# A nanobody against a c-type cytochrome

A tyrosine sits on one helix of our target, with aliphatic side chains and a histidine nearby and charged loops alongside. The target is a c-type cytochrome from Erythrobacteraceae, and the binder is a 124-residue nanobody. Every structure and every effect on binding here came from computation, with nothing measured in a laboratory.

The target sequence: MKGLIAFAGLASLAAGTAYAVTPDDRVAAGQKVFEAKCALCHAKVGTGTMMLARRLGEADAMLANRKDLDPSYVEAVVRHGIGSMPAITRVEVSDEQLGQIAAYLTRNNPEEK

The starting nanobody: QVQLQESGGGLVQAGGSLRLSCTVSGRKRYYGHMGWFRQAAGKGREFVAAMDLYFYIEYHTDSVKGRFTISKDSAKNTMYLQMNSLKPEDTAVYYCAHRPPGDNPGPPSSYDNWGQGTQVTVSS

Folding the sequences together gives this model.
Amino acid sequence: MKGLIAFAGLASLAAGTAYAVTPDDRVAAGQKVFEAKCALCHAKVGTGTMMLARRLGEADAMLANRKDLDPSYVEAVVRHGIGSMPAITRVEVSDEQLGQIAAYLTRNNPEEK
Amino acid sequence: QVQLQESGGGLVQAGGSLRLSCTVSGRKRYYGHMGWFRQAAGKGREFVAAMDLYFYIEYHTDSVKGRFTISKDSAKNTMYLQMNSLKPEDTAVYYCAHRPPGDNPGPPSSYDNWGQGTQVTVSS
């Protein structure tokens, strides 16, 4: 049973299947949503990045470059806010879009075992 | 998992200051929240302050805002609670604690790992 899960991921790389989605497709969708909805504050020169840099140093301030975020924590922070970052409603960012943002922001995480 | 050890407690006059330390061992990397709680005689543990370990956002209960500051020295694997302008009602056993990733700091029951505690006594 364990080997079939990897095969389903490969089927999504065939551009002709409208109902199959790969992890790379979800990450790409997440990048687009992040750029549209989050990057004003969290891009290189945004206020959010500047505030994080004061706490963490510049190396850890760029969310898109982190390798240690947890997807559920990203989703929780977006919905509830944290510090000076306000909560973001489902009208602004749907649950599907939030999952895509989380996939994008955690794309660089090393596999844990 | 993580192992926690408090130090720095003691007896101090009202208006004085103390700095508590919480040294973390057992793992090099750990995430979620680190928190300080206190327990006065005959009472339950109450939240004092916390810090999220992804973004270092600080939380404080209202009665300590402006007087207590939480900080971390990552090189020493140590979290601090700087307590200024101490009052007799701050007298308690102070505990540091850790919880895995989740929402805001939450109640004491959401914390998985606890130190043994350090006594802080504030005399008038």
């Amino acid at each position: 049973m364990k080997g079939l899960i990897a095969f389903a991921g490969l089927a999504s790389l065939a551009a002709g299947t409208a109902y199959a989605v790969t992890p790379d497709d979800r990450v790409a969708a997440g990048q687009k949503v992040f750029e549209a909805k989050c990057a004003l504050c969290h891009a290189k020169v945004g206020t959010g990045t500047m505030m994080l840099a004061r706490r963490l140093g510049e190396a850890d301030a760029m969310l898109a470059n982190r390798k240690d975020l947890d997807p559920s924590y990203v989703e929780a922070v977006v919905r509830h806010g944290i510090g000076s970052m306000p909560a973001i409603t489902r009208v602004e960012v749907s649950d599907e879009q939030l999952g895509q943002i989380a996939a994008y922001l955690t794309r660089n995480n090393p596999e844990e075992k | 998992q993580v192992q926690l050890q408090e130090s720095g407690g003691g007896l101090v006059q009202a208006g004085g200051s103390l700095r508590l330390s919480c040294t973390v061992s057992g793992r090099k990397r750990y995430y979620g929240h680190m928190g300080w709680f206190r327990q006065a005689a005959g009472k339950g543990r109450e939240f004092v302050a916390a810090m999220d370990l992804y973004f270092y956002i600080e939380y404080h209960t209202d009665s300590v805002k402006g007087r207590f500051t939480i900080s971390k020295d990552s090189a020493k694997n140590t979290m601090y609670l700087q307590m200024n302008s101490l009052k007799p009602e701050d007298t308690a056993v102070y505990y540091c604690a850790h919880r895995p990733p989740g929402d805001n700091p939450g109640p004491p029951s959401s914390y998985d790992n606890w130190g043994q505690g350090t006594q802080v006594t504030v005399s008038s």

Residues are numbered sequentially along each chain, without an antibody scheme. A script chose the mutations, always in the binder, and placed them in the best design so far, which I will call the working design. We began with a nanobody that could not be placed reliably on the target.

## The aromatic stretch of CDR2

The first mutant carried Tyr56 to Ile and Tyr59 to Lys, in the binding loop CDR2, and the predicted change in binding was a decrease. Two rings gave way to a branched hydrocarbon and a positive charge. Without a trustworthy pose, no contacts could explain the result.

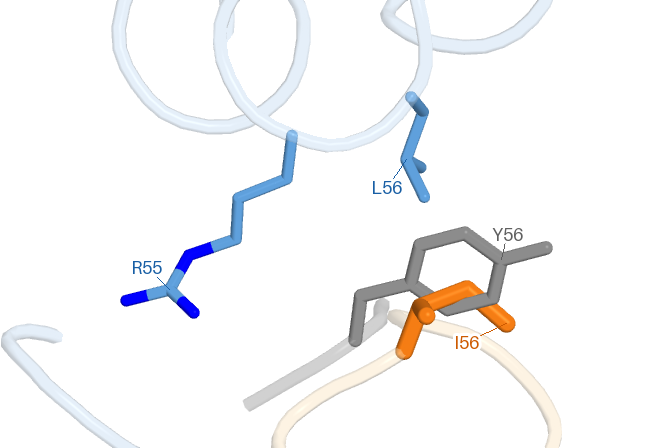
Tyr56 to Ile near target Arg55 and Leu56, with the old side chain gray, the new one orange and target residues blue. Here and below, any dashes link polar atoms that lie close in one sampled model; the discussion ignores those that don't recur across predictions.

For Tyr54 to Arg with Ile57 to Leu, the computed outcome against the working design was a loss. This added a long, positive side chain to CDR2 and reshaped a hydrophobic one, and the placement stayed uncertain.

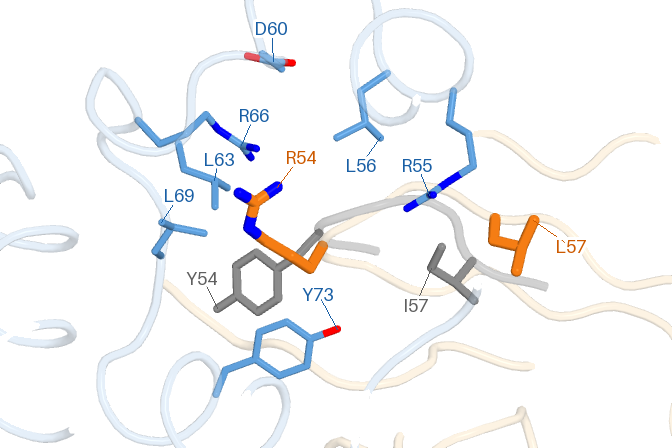
Tyr54 to Arg and Ile57 to Leu, with target residues including Arg55, Arg66 and Tyr73.

Next came Tyr31 to Phe in CDR1 and Tyr54 to Phe in CDR2, and predicted binding declined. Both positions kept their rings and lost only a hydroxyl, but I cannot say which mattered.

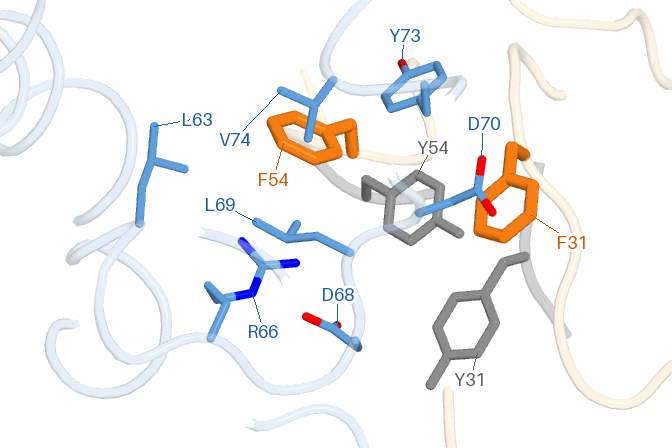
Tyr31 to Phe and Tyr54 to Phe, with target residues including Leu69, Asp70 and Tyr73.

Tyr54 to Lys with Phe55 to Tyr seemed unfavorable to modelled binding. An added amine and a hydroxyl at position 55 made CDR2 more polar without settling it on the target.

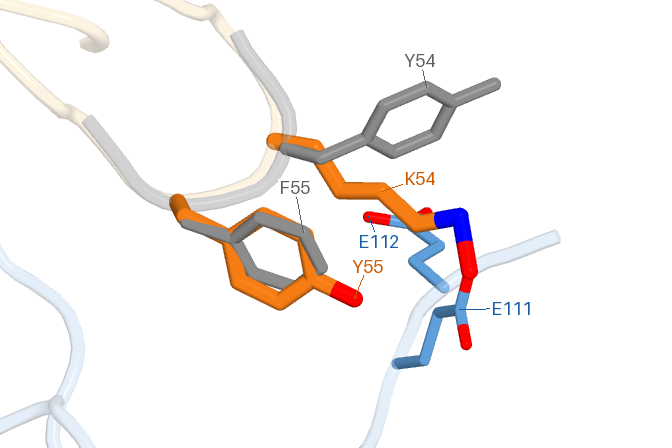
Tyr54 to Lys and Phe55 to Tyr near target Glu111 and Glu112, with the old binder laid onto the new pose.

Tyr54 to Phe with Tyr56 to Gln gave a binder predicted to be inferior to the working design. One position became more hydrophobic and the other traded its ring for an amide, again with no dependable contacts to read.

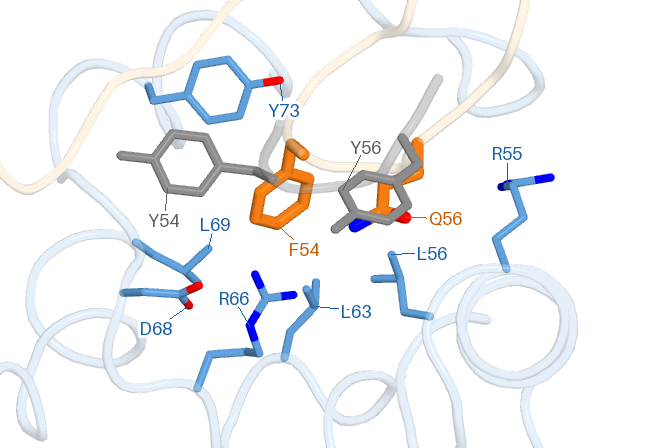
Tyr54 to Phe and Tyr56 to Gln, with target residues including Arg55, Leu56 and Tyr73.

## In and around the binder's Asp52 loop

According to the model, Asp52 to Glu with Phe55 to Tyr decreased binding. Both CDR2 mutations were conservative, adding a methylene and a hydroxyl, and the pose remained unresolved.

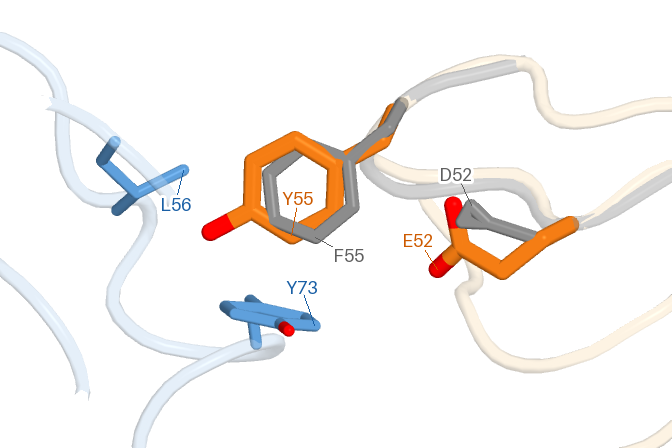
Asp52 to Glu and Phe55 to Tyr near target Leu56 and Tyr73, with the old binder overlaid on the new pose.

The predicted change for Tyr54 to Lys with Phe55 to Val was a decrease. Two adjacent rings were removed, though I cannot tie the result to any particular contact.

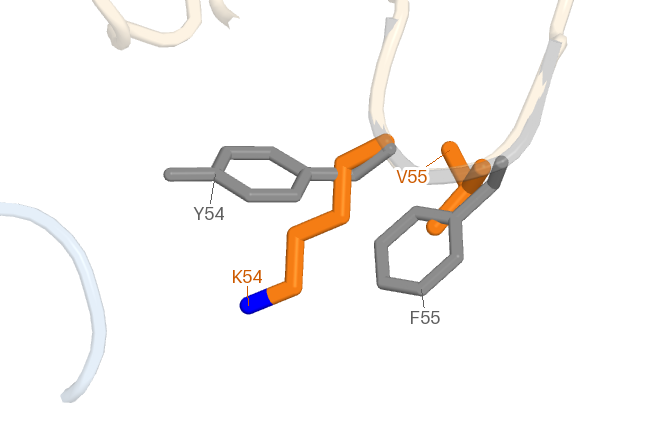
Tyr54 to Lys and Phe55 to Val, with the old binder overlaid on the new pose and no target residue within drawing range.

For Asp52 to Ile with Tyr56 to Leu, the computed outcome was a loss. Making CDR2 greasier in this way did not give it a definite place to sit.

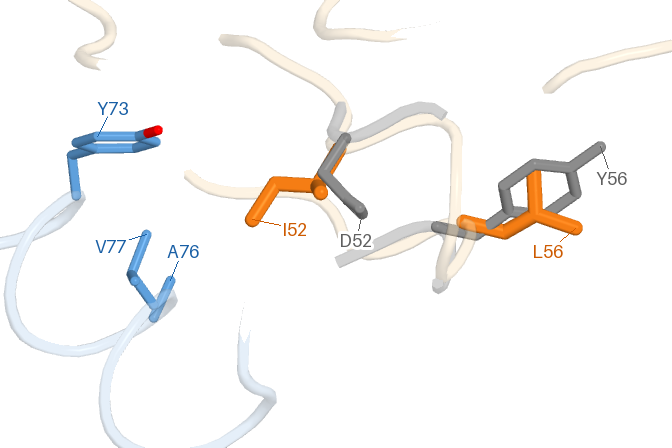
Asp52 to Ile and Tyr56 to Leu near target Tyr73, Ala76 and Val77, with the old binder overlaid on the new pose.

Then came Phe55 to Glu in CDR2 and Gly102 to Arg in CDR3, and expected binding declined. Charges replaced a ring and a flexible glycine, with no identifiable partner for either.

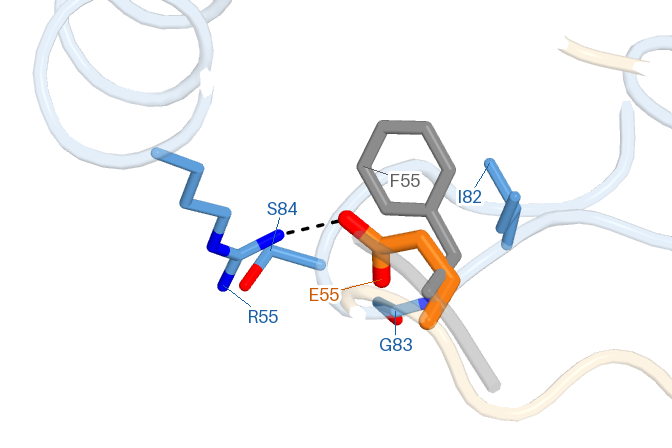
Phe55 to Glu near target Arg55, Ile82, Gly83 and Ser84, with the old binder overlaid on the new pose.

Asp52 to Gly with Tyr56 to Arg appeared unfavorable to predicted binding. CDR2 became more positive and probably more flexible, and its position stayed in doubt.

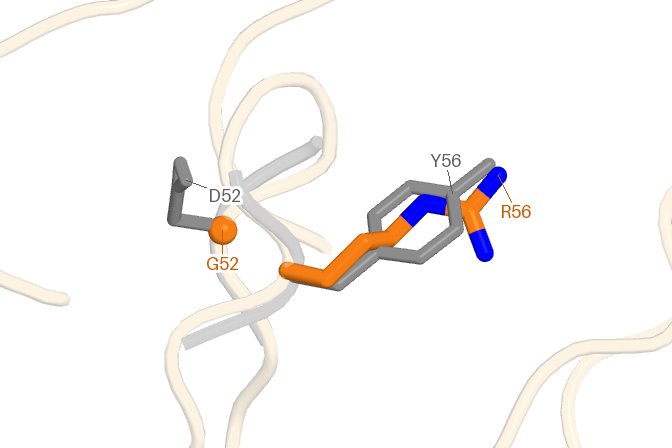
Asp52 to Gly and Tyr56 to Arg, with the old binder overlaid on the new pose and no target residue within drawing range.

Phe55 to Arg with Tyr56 to His made the binder inferior in the prediction. These more polar side chains brought no reliable pose, and the working design was still the starting sequence.

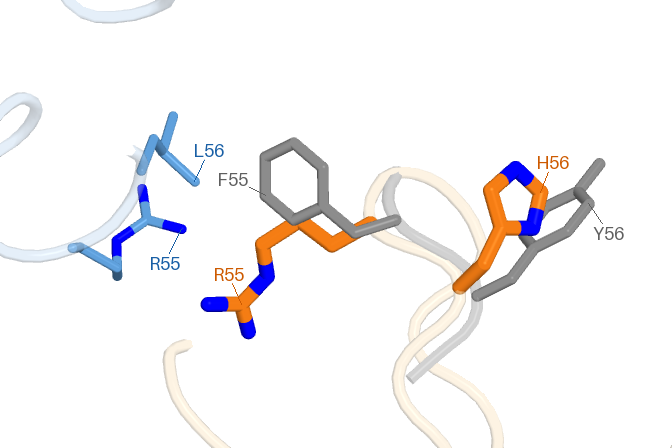
Phe55 to Arg and Tyr56 to His near target Arg55 and Leu56, with the old binder overlaid on the new pose.

According to the model, Tyr30 to Arg in CDR1 with Tyr54 to Ser in CDR2 increased binding, and both were carried forward. Now we had an interface to read. The binder's Arg30 formed salt bridges with target Asp60 and Asp68, although it also lay near the positive target Arg66. The binder's Ser54 made a backbone hydrogen bond with that arginine and rested against target Tyr73, our opening tyrosine.

Plausibly, the two acids outweighed the repulsion, while serine fitted where the bulkier Tyr, Phe, Lys and Arg had not. The mutations arrived together, however, so neither can take sole credit.

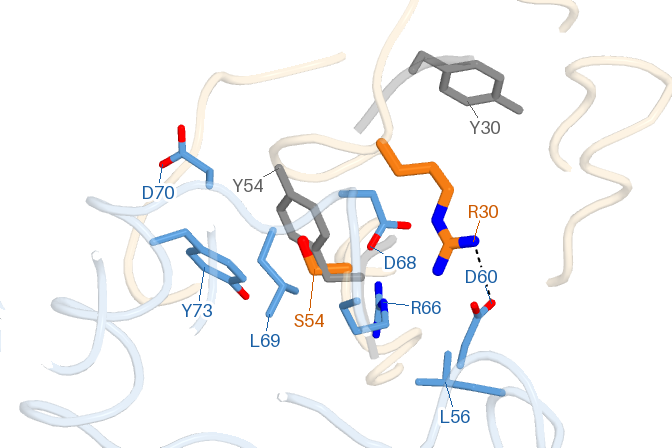
Tyr30 to Arg and Tyr54 to Ser, with target residues including Asp60, Arg66, Asp68 and Tyr73.

In this new working design, the predicted change for Arg29 to Gly in CDR1 with Asp52 to Gly was a large decrease. The binder's Arg29 had formed a salt bridge with target Glu112, and its Asp52 had both touched and hydrogen-bonded to target Tyr73. Glycine has no side chain for either job, and the pose became unreliable again. Either missing contact, or looser loops, could have been responsible.

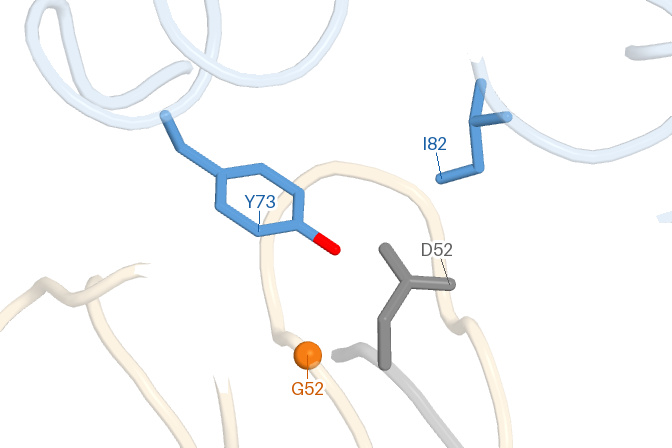
Asp52 to Gly, with target Tyr73 and Ile82.

## CDR3 and the target's His80 helix

For Asp52 to Glu with Asp103 to Asn in CDR3, the computed outcome was a heavy loss. The binder's Asp52 had hydrogen-bonded to target Tyr73, and its Asp103 to target His80, each also lying against its partner's ring. With one acid lengthened and the other neutralized, the binder could no longer be placed with confidence. Those bonds may have depended on exact reach or charge, but this mutant could not separate the two.

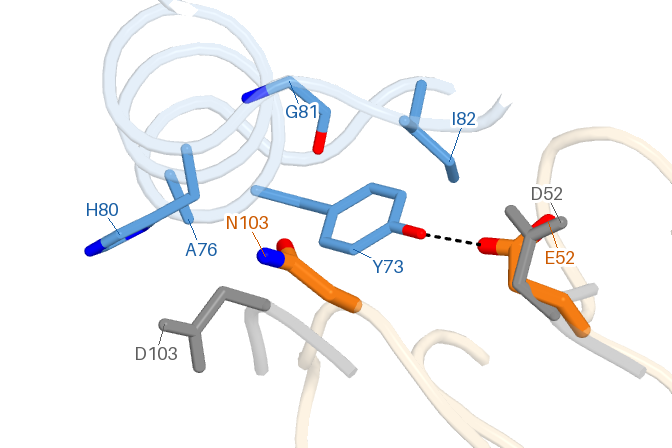
Asp52 to Glu and Asp103 to Asn, with target residues including Tyr73, Ala76 and His80.

The next mutant combined Tyr31 to Thr with Asp103 to Leu, and predicted binding improved greatly. Both joined the working design. In CDR1, Tyr31 had leaned on target Leu69 and Asp70, whereas threonine only grazed target Asp68 and Asp70. In CDR3, Leu103 gave up the hydrogen bond to target His80 but nestled against that residue and target Ala76.

An alanine and a histidine ring one helical turn apart may suit a hydrocarbon better than an acid, which is costly to strip of water. The smaller residue at position 31 may also have helped. The gain came even though binder Phe55 lost contact with target Leu63, and binder Ile57 with target Arg55 and Gly83.

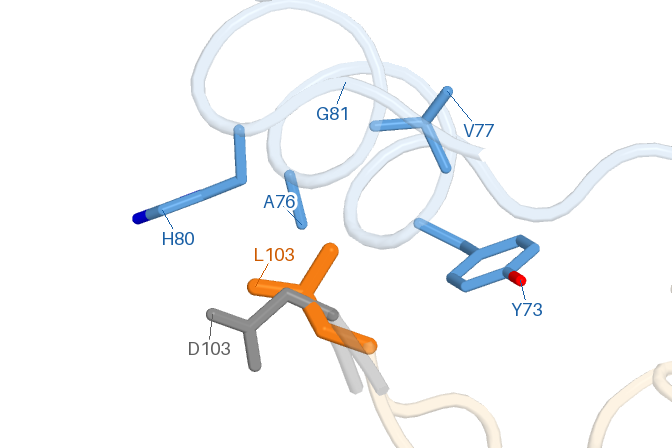
Asp103 to Leu, with target Tyr73, Ala76, Val77, His80 and Gly81.

Gly102 to Ser with Leu103 to Phe seemed unfavorable to modelled binding and was not kept. Binder position 102 only brushed target Tyr73, before and after. Phe103 retained leucine's contacts with target Ala76 and His80 and reached target Gly81 as well. Elsewhere, binder Phe55 regained target Leu63, but binder Pro101 came off target Tyr73. Perhaps the larger ring, or the loss of glycine's flexibility, shifted CDR3.

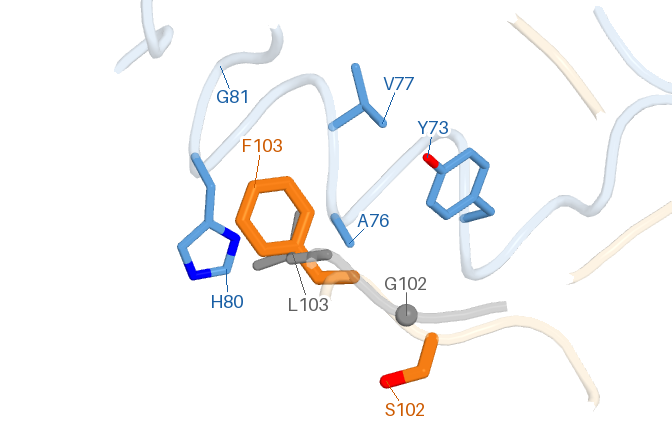
Gly102 to Ser and Leu103 to Phe, with target residues including Tyr73, Ala76, His80 and Gly81.

## CDR2 beside the target's Arg55

Tyr56 to Gly with Ile57 to Leu left predicted binding about on par with the working design, which stayed unchanged. The binder's Tyr56 had lain against target Arg55 and Leu56, which glycine scarcely reached. Its Leu57 kept isoleucine's contact with target Ile82 and added target Arg55 and Gly83. Binder Phe55 also picked up target Leu63 and Val77, and binder Gly102 gained a backbone hydrogen bond with target Tyr73. These additions may have offset the missing ring.

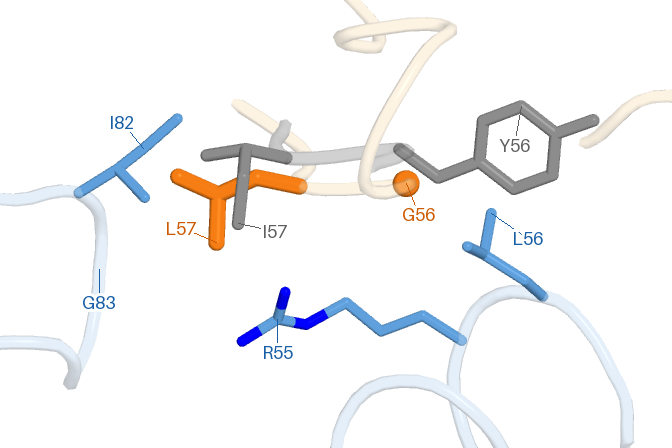
Tyr56 to Gly and Ile57 to Leu, with target Arg55, Leu56, Ile82 and Gly83.

## The whole interface

The best design carried Tyr30 to Arg, Tyr31 to Thr, Tyr54 to Ser and Asp103 to Leu. It was predicted to bind far better than the start, with a confidently modelled interface.

Its sequence: QVQLQESGGGLVQAGGSLRLSCTVSGRKRRTGHMGWFRQAAGKGREFVAAMDLSFYIEYHTDSVKGRFTISKDSAKNTMYLQMNSLKPEDTAVYYCAHRPPGLNPGPPSSYDNWGQGTQVTVSS

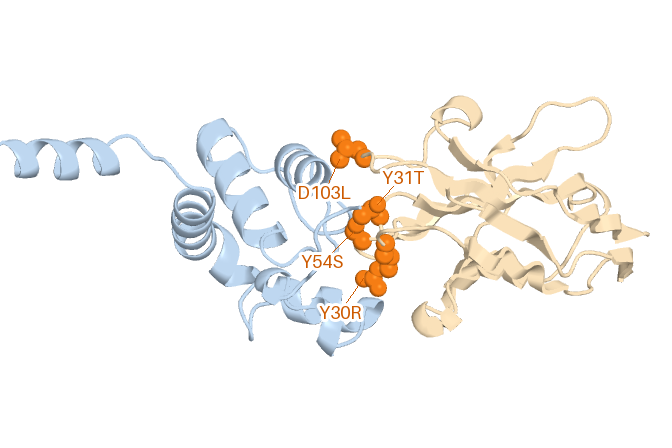
The final complex, with the target pale blue, the binder pale orange and side chains that differ from the start as orange spheres.

So what did this target want? The predictions favored a binder that surrounded target Tyr73, using a short hydrogen-bonding acid at position 52, a small serine at 54, a ring at 55 and proline at 101. Binder Phe55 also met target Leu52 and Leu69 and made a backbone hydrogen bond with target Arg55. In CDR1, they favored arginines at 29 and 30, the first facing target Glu112 and the second target Asp60 and Asp68. Aliphatic side chains suited position 103, against target Ala76 and His80, and position 57, against target Ile82. The ring at binder position 56 appeared dispensable, at least alongside Leu57.

The predictions argued against replacing the binder's Asp52 or Phe55, stripping away its Arg29, putting bulky residues at 54, or combining Ser102 with Phe103. Every mutation was tried with a partner, so each of these preferences remains an inference.